The target was an RloB-like protein from Actinomycetes, possibly a single domain of it, and the starting design was an 82-residue minibinder.

Target: MAADRRRRRRAPRTEKTSILLVTNGALTEKIYLEELKRRALRSEAATEQNFAVKVVFINGETDTLIKKLSSPHGDTKSYDEVWLVVDEDGRDRHPFLDNCTRQTTKARSWYGVVSRPCFEVWLIAHYEQVRRYADQKDAQTHYRRLIPDALGAKEIPSDFPYDAVGDAVPRSHLDGTPQPPLEELPPMPGTGMPHLVQRLGLVPKV

Starting design: SASASAASSSSPAGRAARRRRRLRLARRFLRRSGSRLARLSDDELERLLADYGLDDPLDDYLENEPAFALKIAYIVRREREQ

A model of the two together, with the target as the first chain:
């Protein structure tokens, strides 16, 4: 038996928590994150927490992303949370994760979400358990076999199983591997995406 | 001389200029795809782009025309599936 004190005591929030989701992937990640936004905003968590979500594509490498978003033109001052969704892409992402930690202030949190070797690991997990991959191309080949031949390799089918997001969490790492902390590099294969979908209330924290 | 200054992307003039460029590029790419969507009014096209997340002033699609073209091609395919 568990009491939910938040429901009994909470007044509605008078101002929305503003969440910015950023990707440097122009097609695949942007499509997925836009649908994630739509589902999150319809969920009970969005009503209860009163948050708004915006999804943007920013061209460039991780250092460029943070520099652009931190500049006056970046306008991140309007957001309480900034989530940066990036691939490993054969790069060392420890400096990127460290930079997100250093950018975090009382006024604004910065979260880095890395997928190893690439974002397709998370997409595959909506269909089935991920396996070991030699590199990014190997993971992309696995994803390619799961989607219709007519689609481009970077597309997401209209019938993609977005509702499988809860199953995707344990499937997005090798069997038995716990969800890694966001500030640490995920295993290979692995991804920080479970933290984001949990933040948006699409998956309960366990 | 104030009129000679480049409008910032956050000013009303800068936002209007970005809107015009976004719609012009989207129409160009829609025409390349042979899509009837190229004939939408400005308001209709803007609404379509917003539905697919292409209306945000922070987005870099205007600064990356190949990425914008890919997104438009995706929109064309999705709209034809309906």
């Amino acid at each position: 038996m568990a009491a939910d004190r938040r429901r009994r005591r909470r007044a509605p929030r008078t101002e929305k928590t503003s969440i910015l989701l950023v990707t440097n992937g122009a097609l695949t990640e942007k499509i997925y994150l836009e649908e994630l936004k739509r589902r999150a905003l319809r969920s009970e968590a969005a009503t209860e927490q009163n948050f708004a979500v915006k999804v943007v594509f920013i061209n460039g490498e991780t250092d460029t992303l943070i520099k652009k978003l931190s500049s006056p033109h970046g306008d991140t001052k309007s957001y309480d949370e900034v989530w940066l969704v990036v691939d490993e892409d054969g790069r060392d992402r420890h400096p990127f994760l460290d930079n997100c930690t250093r950018q975090t202030t009382k006024a604004r949190s910065w979260y880095g979400v890395v997928s190893r070797p690439c974002f397709e690991v998370w997409l595959i997990a909506h269909y089935e358990q991920v396996r070991r991959y030699a590199d990014q191309k190997d993971a992309q080949t696995h994803y390619r076999r799961l989607i219709p031949d007519a689609l481009g390799a970077k597309e997401i089918p209209s019938d993609f199983p977005y509702d499988a997001v809860g199953d995707a969490v344990p499937r997005s790492h090798l069997d038995g591997t716990p969800q890694p902390p966001l500030e640490e590099l995920p295993p290979m294969p692995g991804t920080g995406m479970p933290h984001l979908v949990q933040r948006l209330g699409l998956v309960p924290k366990v | 001389s104030a009129s000679a200054s480049a409008a910032s992307s956050s000013s009303p003039a800068g936002r209007a200029a970005r809107r015009r460029r976004r719609l012009r590029l989207a129409r160009r790419f829609l025409r390349r795809s042979g899509s009837r969507l190229a004939r939408l009014s400005d308001d209709e096209l803007e609404r379509l782009l917003a539905d697919y997340g292409l209306d945000d002033p922070l987005d870099d699609y205007l600064e990356n025309e190949p990425a914008f073209a890919l997104k438009i091609a995706y929109i064309v395919r999705r709209e034809r599936e309906q």

The binder engaged through its C-terminal half. Its residues 56 to 61 lay along the target strand running from Lys54 to Phe57, with aspartates pairing with the target's Lys30, Lys54 and Lys68. Its last helix crossed the target's Leu27 and Ile31 to reach the loop carrying Glu155 and Ser158.

All structures and effects on binding described here were computed, and none was measured. Each mutant was made from, and compared with, the best design so far, called the template.

## Mutant 1: G53W and D56H

With G53W and D56H, predicted affinity was lower. The backbone of binder Gly53 had hydrogen-bonded to target Lys30, and Asp56 had formed a salt bridge with target Lys54. The mutant could not be placed reliably, so crowding by tryptophan and loss of the charge were both only possible causes.

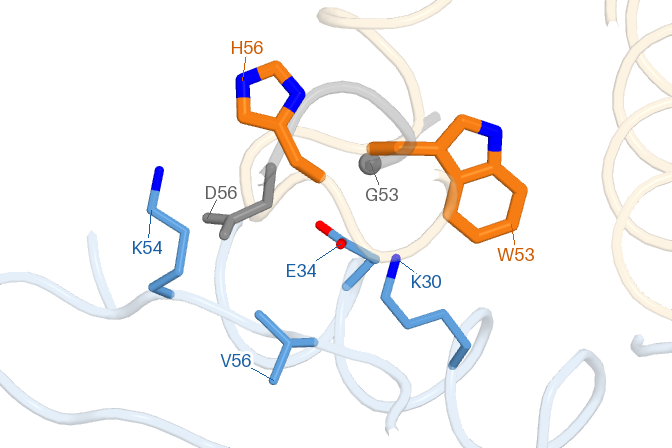
G53W and D56H overlaid on the template's pose near target Lys30, Glu34, Lys54 and Val56, with old side chains gray, new ones orange and target residues blue. Dashes in these pictures mark polar contacts in a single prediction; the discussion ignores those that don't recur across predictions.

## Mutant 2: L58I and D59L

The L58I and D59L mutant was predicted to bind more weakly. Binder Leu58 had rested against target Val56 and Gly74, while Asp59 had paired with target Lys30 and hydrogen-bonded to the Phe57 backbone. Leucine can make neither polar interaction, though no dependable pose emerged to show which substitution mattered.

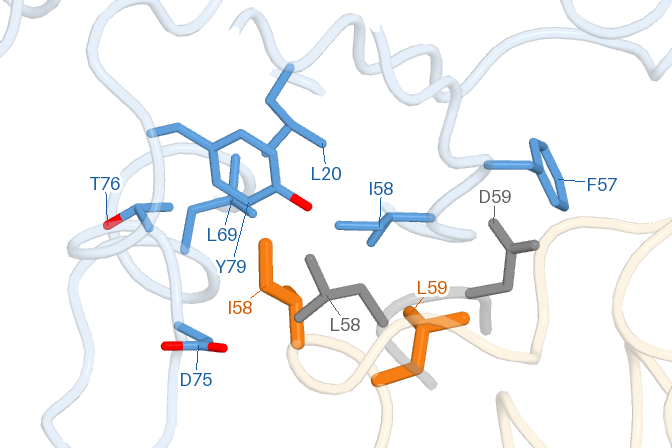
L58I and D59L near target Leu20, Phe57, Ile58 and Asp75.

## Mutant 3: D60F and Y61W

Combining D60F with Y61W lowered predicted affinity. Binder Asp60 had hydrogen-bonded to the backbone of target Phe57 and Asn59 and paired with Lys68. Tyr61 had lain against target Ala26 and Phe57. The larger rings may not have fitted, but the mutant's placement was uncertain.

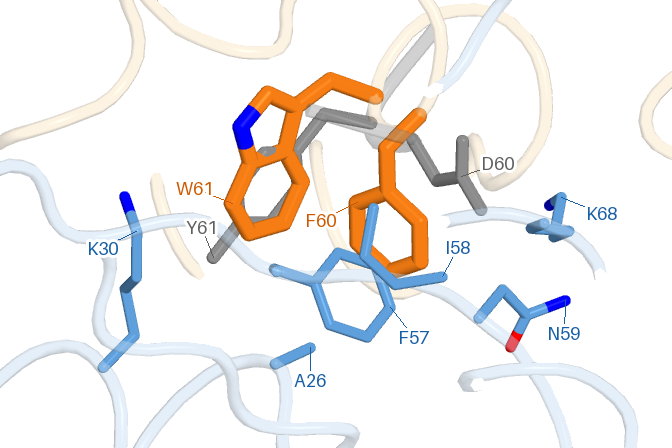
D60F and Y61W overlaid on the template's pose near target Ala26, Phe57, Asn59 and Lys68.

## Mutant 4: L58D and D59N

Predicted affinity fell with L58D and D59N, and no convincing complex was modelled. The pair put a charge where leucine had met target Val56 and removed the one that had met target Lys30. Either could have been costly.

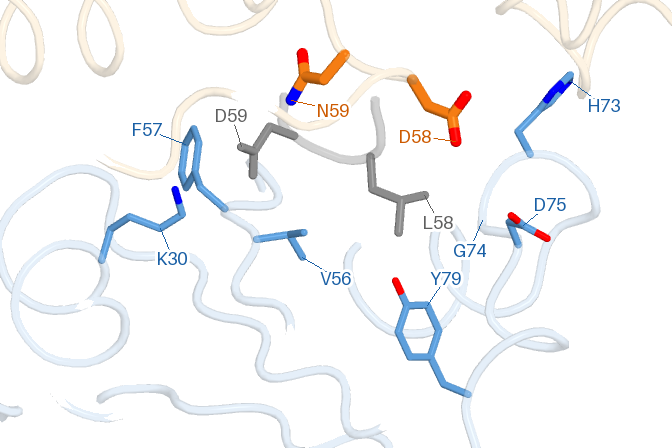
L58D and D59N overlaid on the template's pose near target Lys30, Val56, Phe57 and Gly74.

## Mutant 5: L54G

L54G was predicted to bind more weakly, with no reliable pose. Binder Leu54, in a loop, had made no consistent contact with the target, so the contacts did not explain the result.

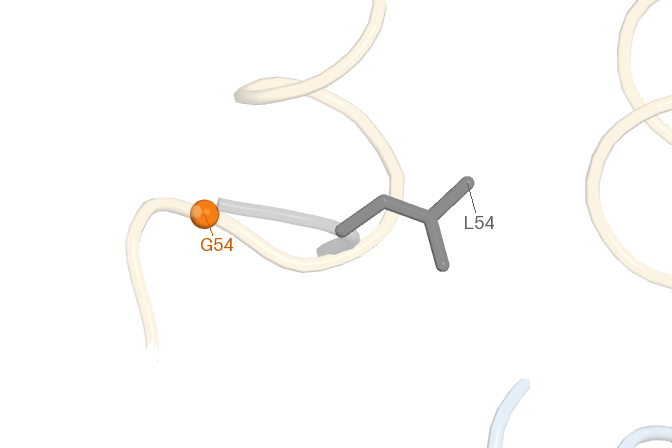
L54G overlaid on the template's pose, with no target residue close enough to draw.

## Mutant 6: L70I

For L70I, predicted affinity was lower. Binder Leu70, in the last helix, had only grazed target Leu27. Such a light contact did little to explain why the mutant could not be docked with confidence.

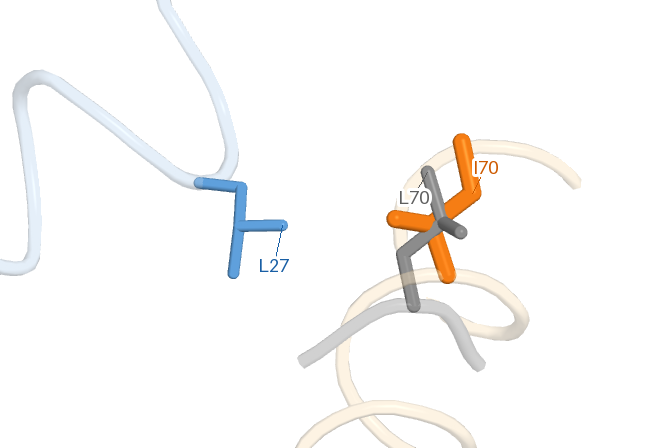
L70I beside target Leu27.

## Mutant 7: Y61F

Y61F gave lower predicted affinity and an uncertain pose. Binder Tyr61 had hydrogen-bonded to the backbone of target Ala26. Phenylalanine keeps the ring and lacks only the hydroxyl, which suggested that this bond helped hold the binder in place.

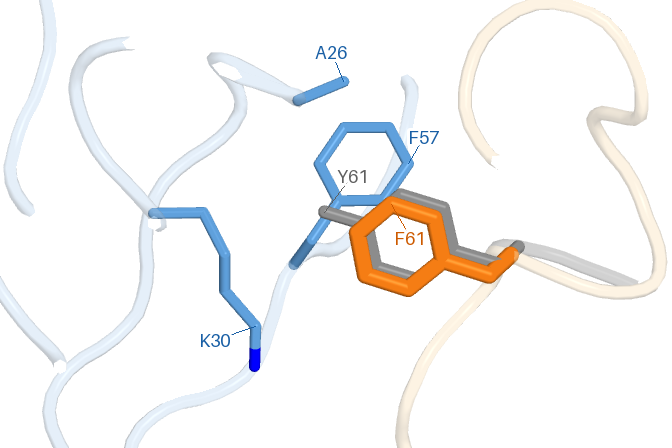
Y61F near target Ala26, Lys30 and Phe57.

## Mutant 8: L58V

The L58V mutant was predicted to bind more weakly and had no well-defined placement. Valine is shorter than leucine and branches closer to the backbone, so it may have fitted less well against target Val56 and Gly74.

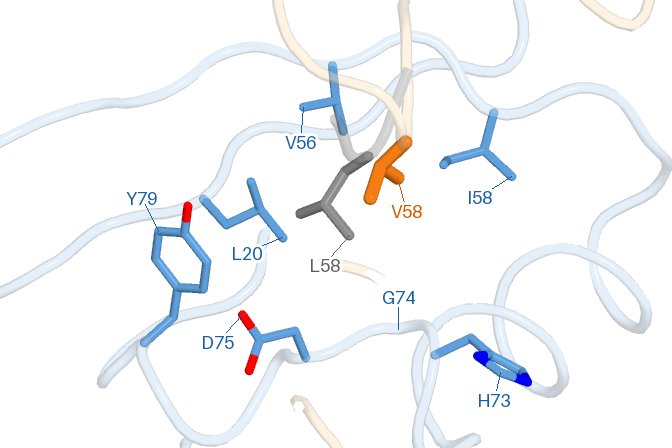
L58V overlaid on the template's pose near target Val56, His73, Gly74 and Asp75.

## Mutant 9: R78H

Predicted affinity dropped with R78H. Binder Arg78 had reached from the last helix to target Ser158. The shorter histidine may have lost that contact, although the modelled complex was too uncertain to tell.

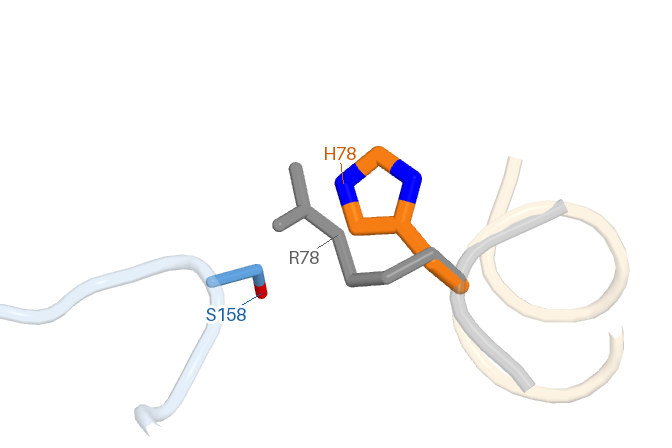
R78H beside target Ser158.

## Mutant 10: L58M and D59Q

Together, L58M and D59Q were predicted to bind more weakly, without a trustworthy pose. Methionine kept hydrophobic character at the position facing target Val56, but glutamine could not replace the salt bridge to target Lys30. Their separate effects remained unknown.

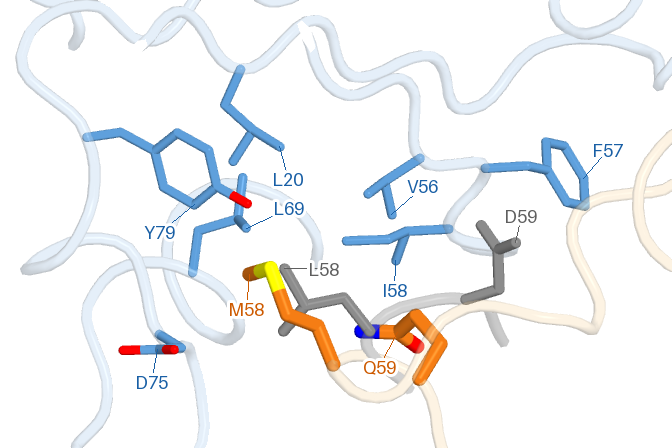
L58M and D59Q near target Leu20, Val56, Phe57 and Ile58.

## Mutant 11: A7S and D60G

With A7S and D60G, predicted affinity was much higher, and this mutant became the template. Binder position 7 had no lasting target contact before or after. Gly60 kept the backbone hydrogen bond to target Phe57 but gave up the aspartate's other contacts. Binder Glu63 took over the salt bridge to target Lys68, and Asn64 settled against target Asn59, while binder Asp59 lost its contacts with target Lys30, Val56 and Phe57.

Removing a side chain beside the strand may have let its neighbours seat better. Location made D60G the likelier cause, but neither substitution was tried alone.

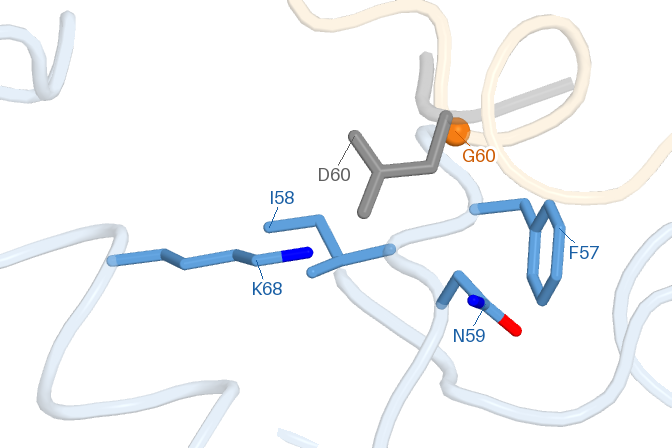
D60G near target Phe57, Ile58, Asn59 and Lys68.

## Mutant 12: Y61H and N64D

Y61H with N64D was predicted to bind far more weakly, and its pose was unreliable. Histidine may have been too short to reproduce the tyrosine's bond to target Ala26, which would agree with Y61F. N64D also changed a hydrogen-bonding partner of target Asn59 and may have shared the cost.

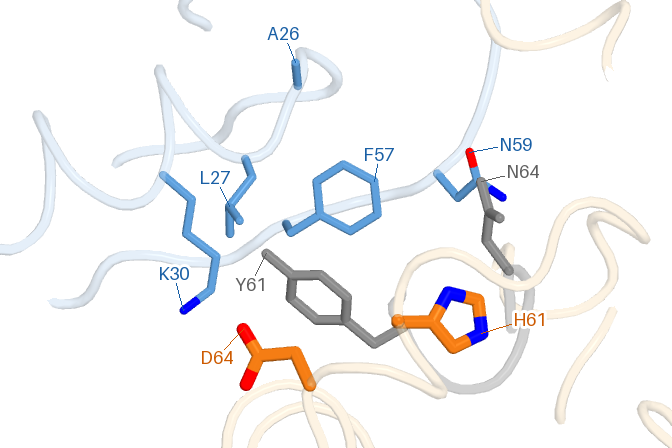
Y61H and N64D near target Ala26, Leu27, Phe57 and Asn59.

## Mutant 13: R78P

Predicted affinity was much lower for R78P, which yielded no credible pose. Like histidine, proline lacks the arginine's reach toward target Ser158, and it may also have distorted the helix.

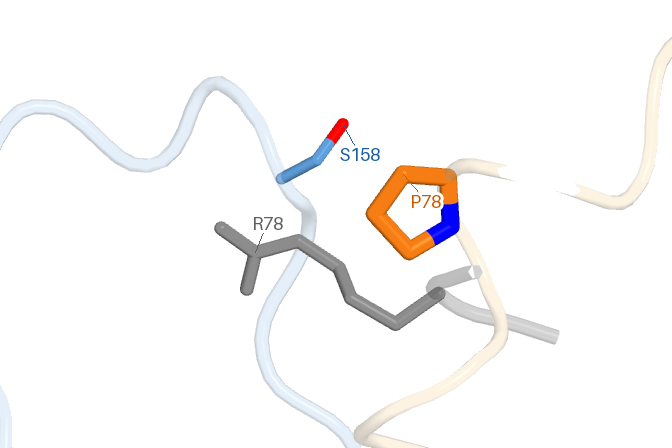
R78P beside target Ser158.

## Mutant 14: K71L

K71L was predicted to bind more tightly and became the template. Binder Lys71 had touched target Leu27 while holding its positive charge near target Lys30. Leucine kept the hydrophobic contact without the charge, so relief of repulsion was a plausible explanation. Binder Tyr61 also gained contact with target Lys30, while Tyr74 lost contact with target Leu27.

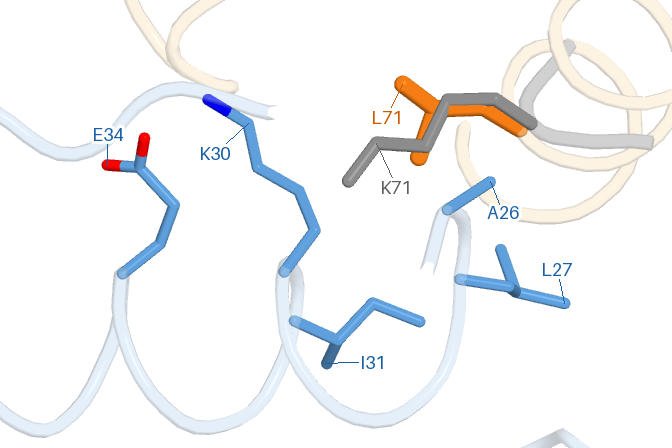
K71L near target Ala26, Leu27, Lys30, Ile31 and Glu34.

## Mutant 15: L54G and L70E

Predicted affinity rose with L54G and L70E, and both were carried forward. Binder Glu70 formed a salt bridge with target Lys154, where leucine had only brushed Leu27, and Gly54 lightly touched target Glu34. The pose shifted: binder Asp55 switched its salt bridge from target Lys54 to Lys37, Asp56 moved from target Lys54 to Lys30, and Gly60 lost its backbone bond to target Phe57.

The new charge pair was a plausible source of the gain. L54G alone had lowered predicted affinity, but on a different template, so its contribution here was unresolved.

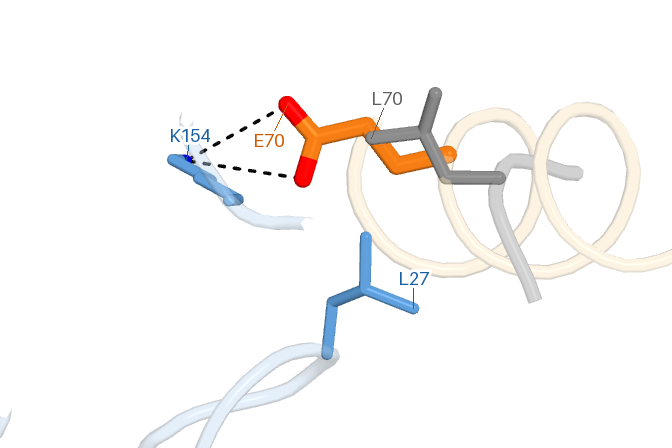
L70E near target Leu27 and Lys154.

## Mutant 16: G60V and R77N

The G60V and R77N mutant was predicted to bind far more weakly and could not be positioned reliably. Valine added bulk where binder Gly60 had skimmed target Phe57 and Asn59, and asparagine removed the charge with which Arg77 had paired with target Glu155. Either or both could have been responsible.

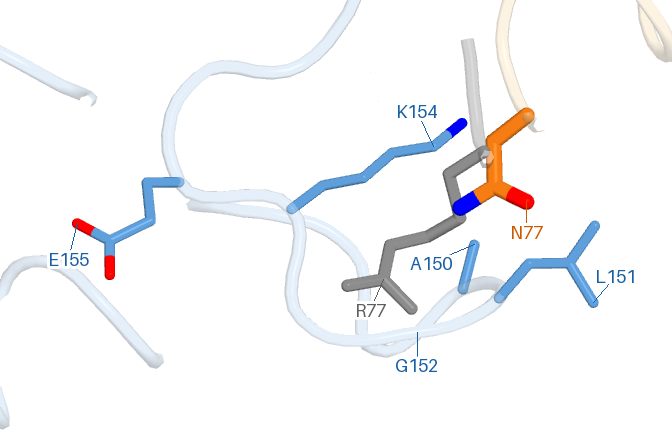
R77N near target Leu151, Gly152, Lys154 and Glu155.

## What the predictions favored

The best design was mutant 15, carrying A7S, L54G, D60G, L70E and K71L. Its interface was modelled with confidence, and its predicted affinity was much higher than the starting design's.

Final design: SASASASSSSSPAGRAARRRRRLRLARRFLRRSGSRLARLSDDELERLLADYGGDDPLDGYLENEPAFAELIAYIVRREREQ

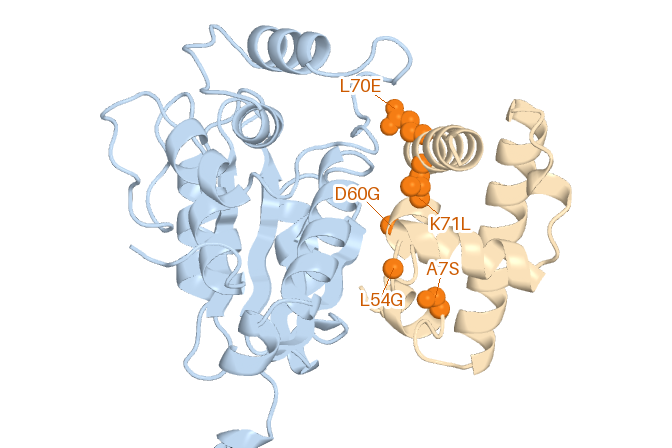
The final complex, with the target pale blue, the binder pale orange and side chains that differ from the start as orange spheres.

The predictions favored acidic side chains facing the target's lysines: binder Asp55 with Lys37, Asp56 with Lys30, Glu63 with Lys68 and Glu70 with Lys154. Binder Arg77 supplied the opposite charge for target Glu155. Tyr61 offered a ring to target Phe57 and a hydroxyl to the Ala26 backbone, Asn64 hydrogen-bonded to target Asn59, and Tyr74 covered target Leu27 and Ile31. The backbone at binder positions 51 and 53 bonded to target Arg38 and Lys30.

The predictions also favored glycine at binder position 60, leucine at 71 and the long arginine at 78. Leu58 was best left alone, since every mutant altering it had lower predicted affinity, though only L58V isolated the position. They argued against a positive charge near target Lys30, loss of the Tyr61 hydroxyl, histidine or proline at 78 and, on evidence from paired substitutions only, hydrophobic bulk at 60.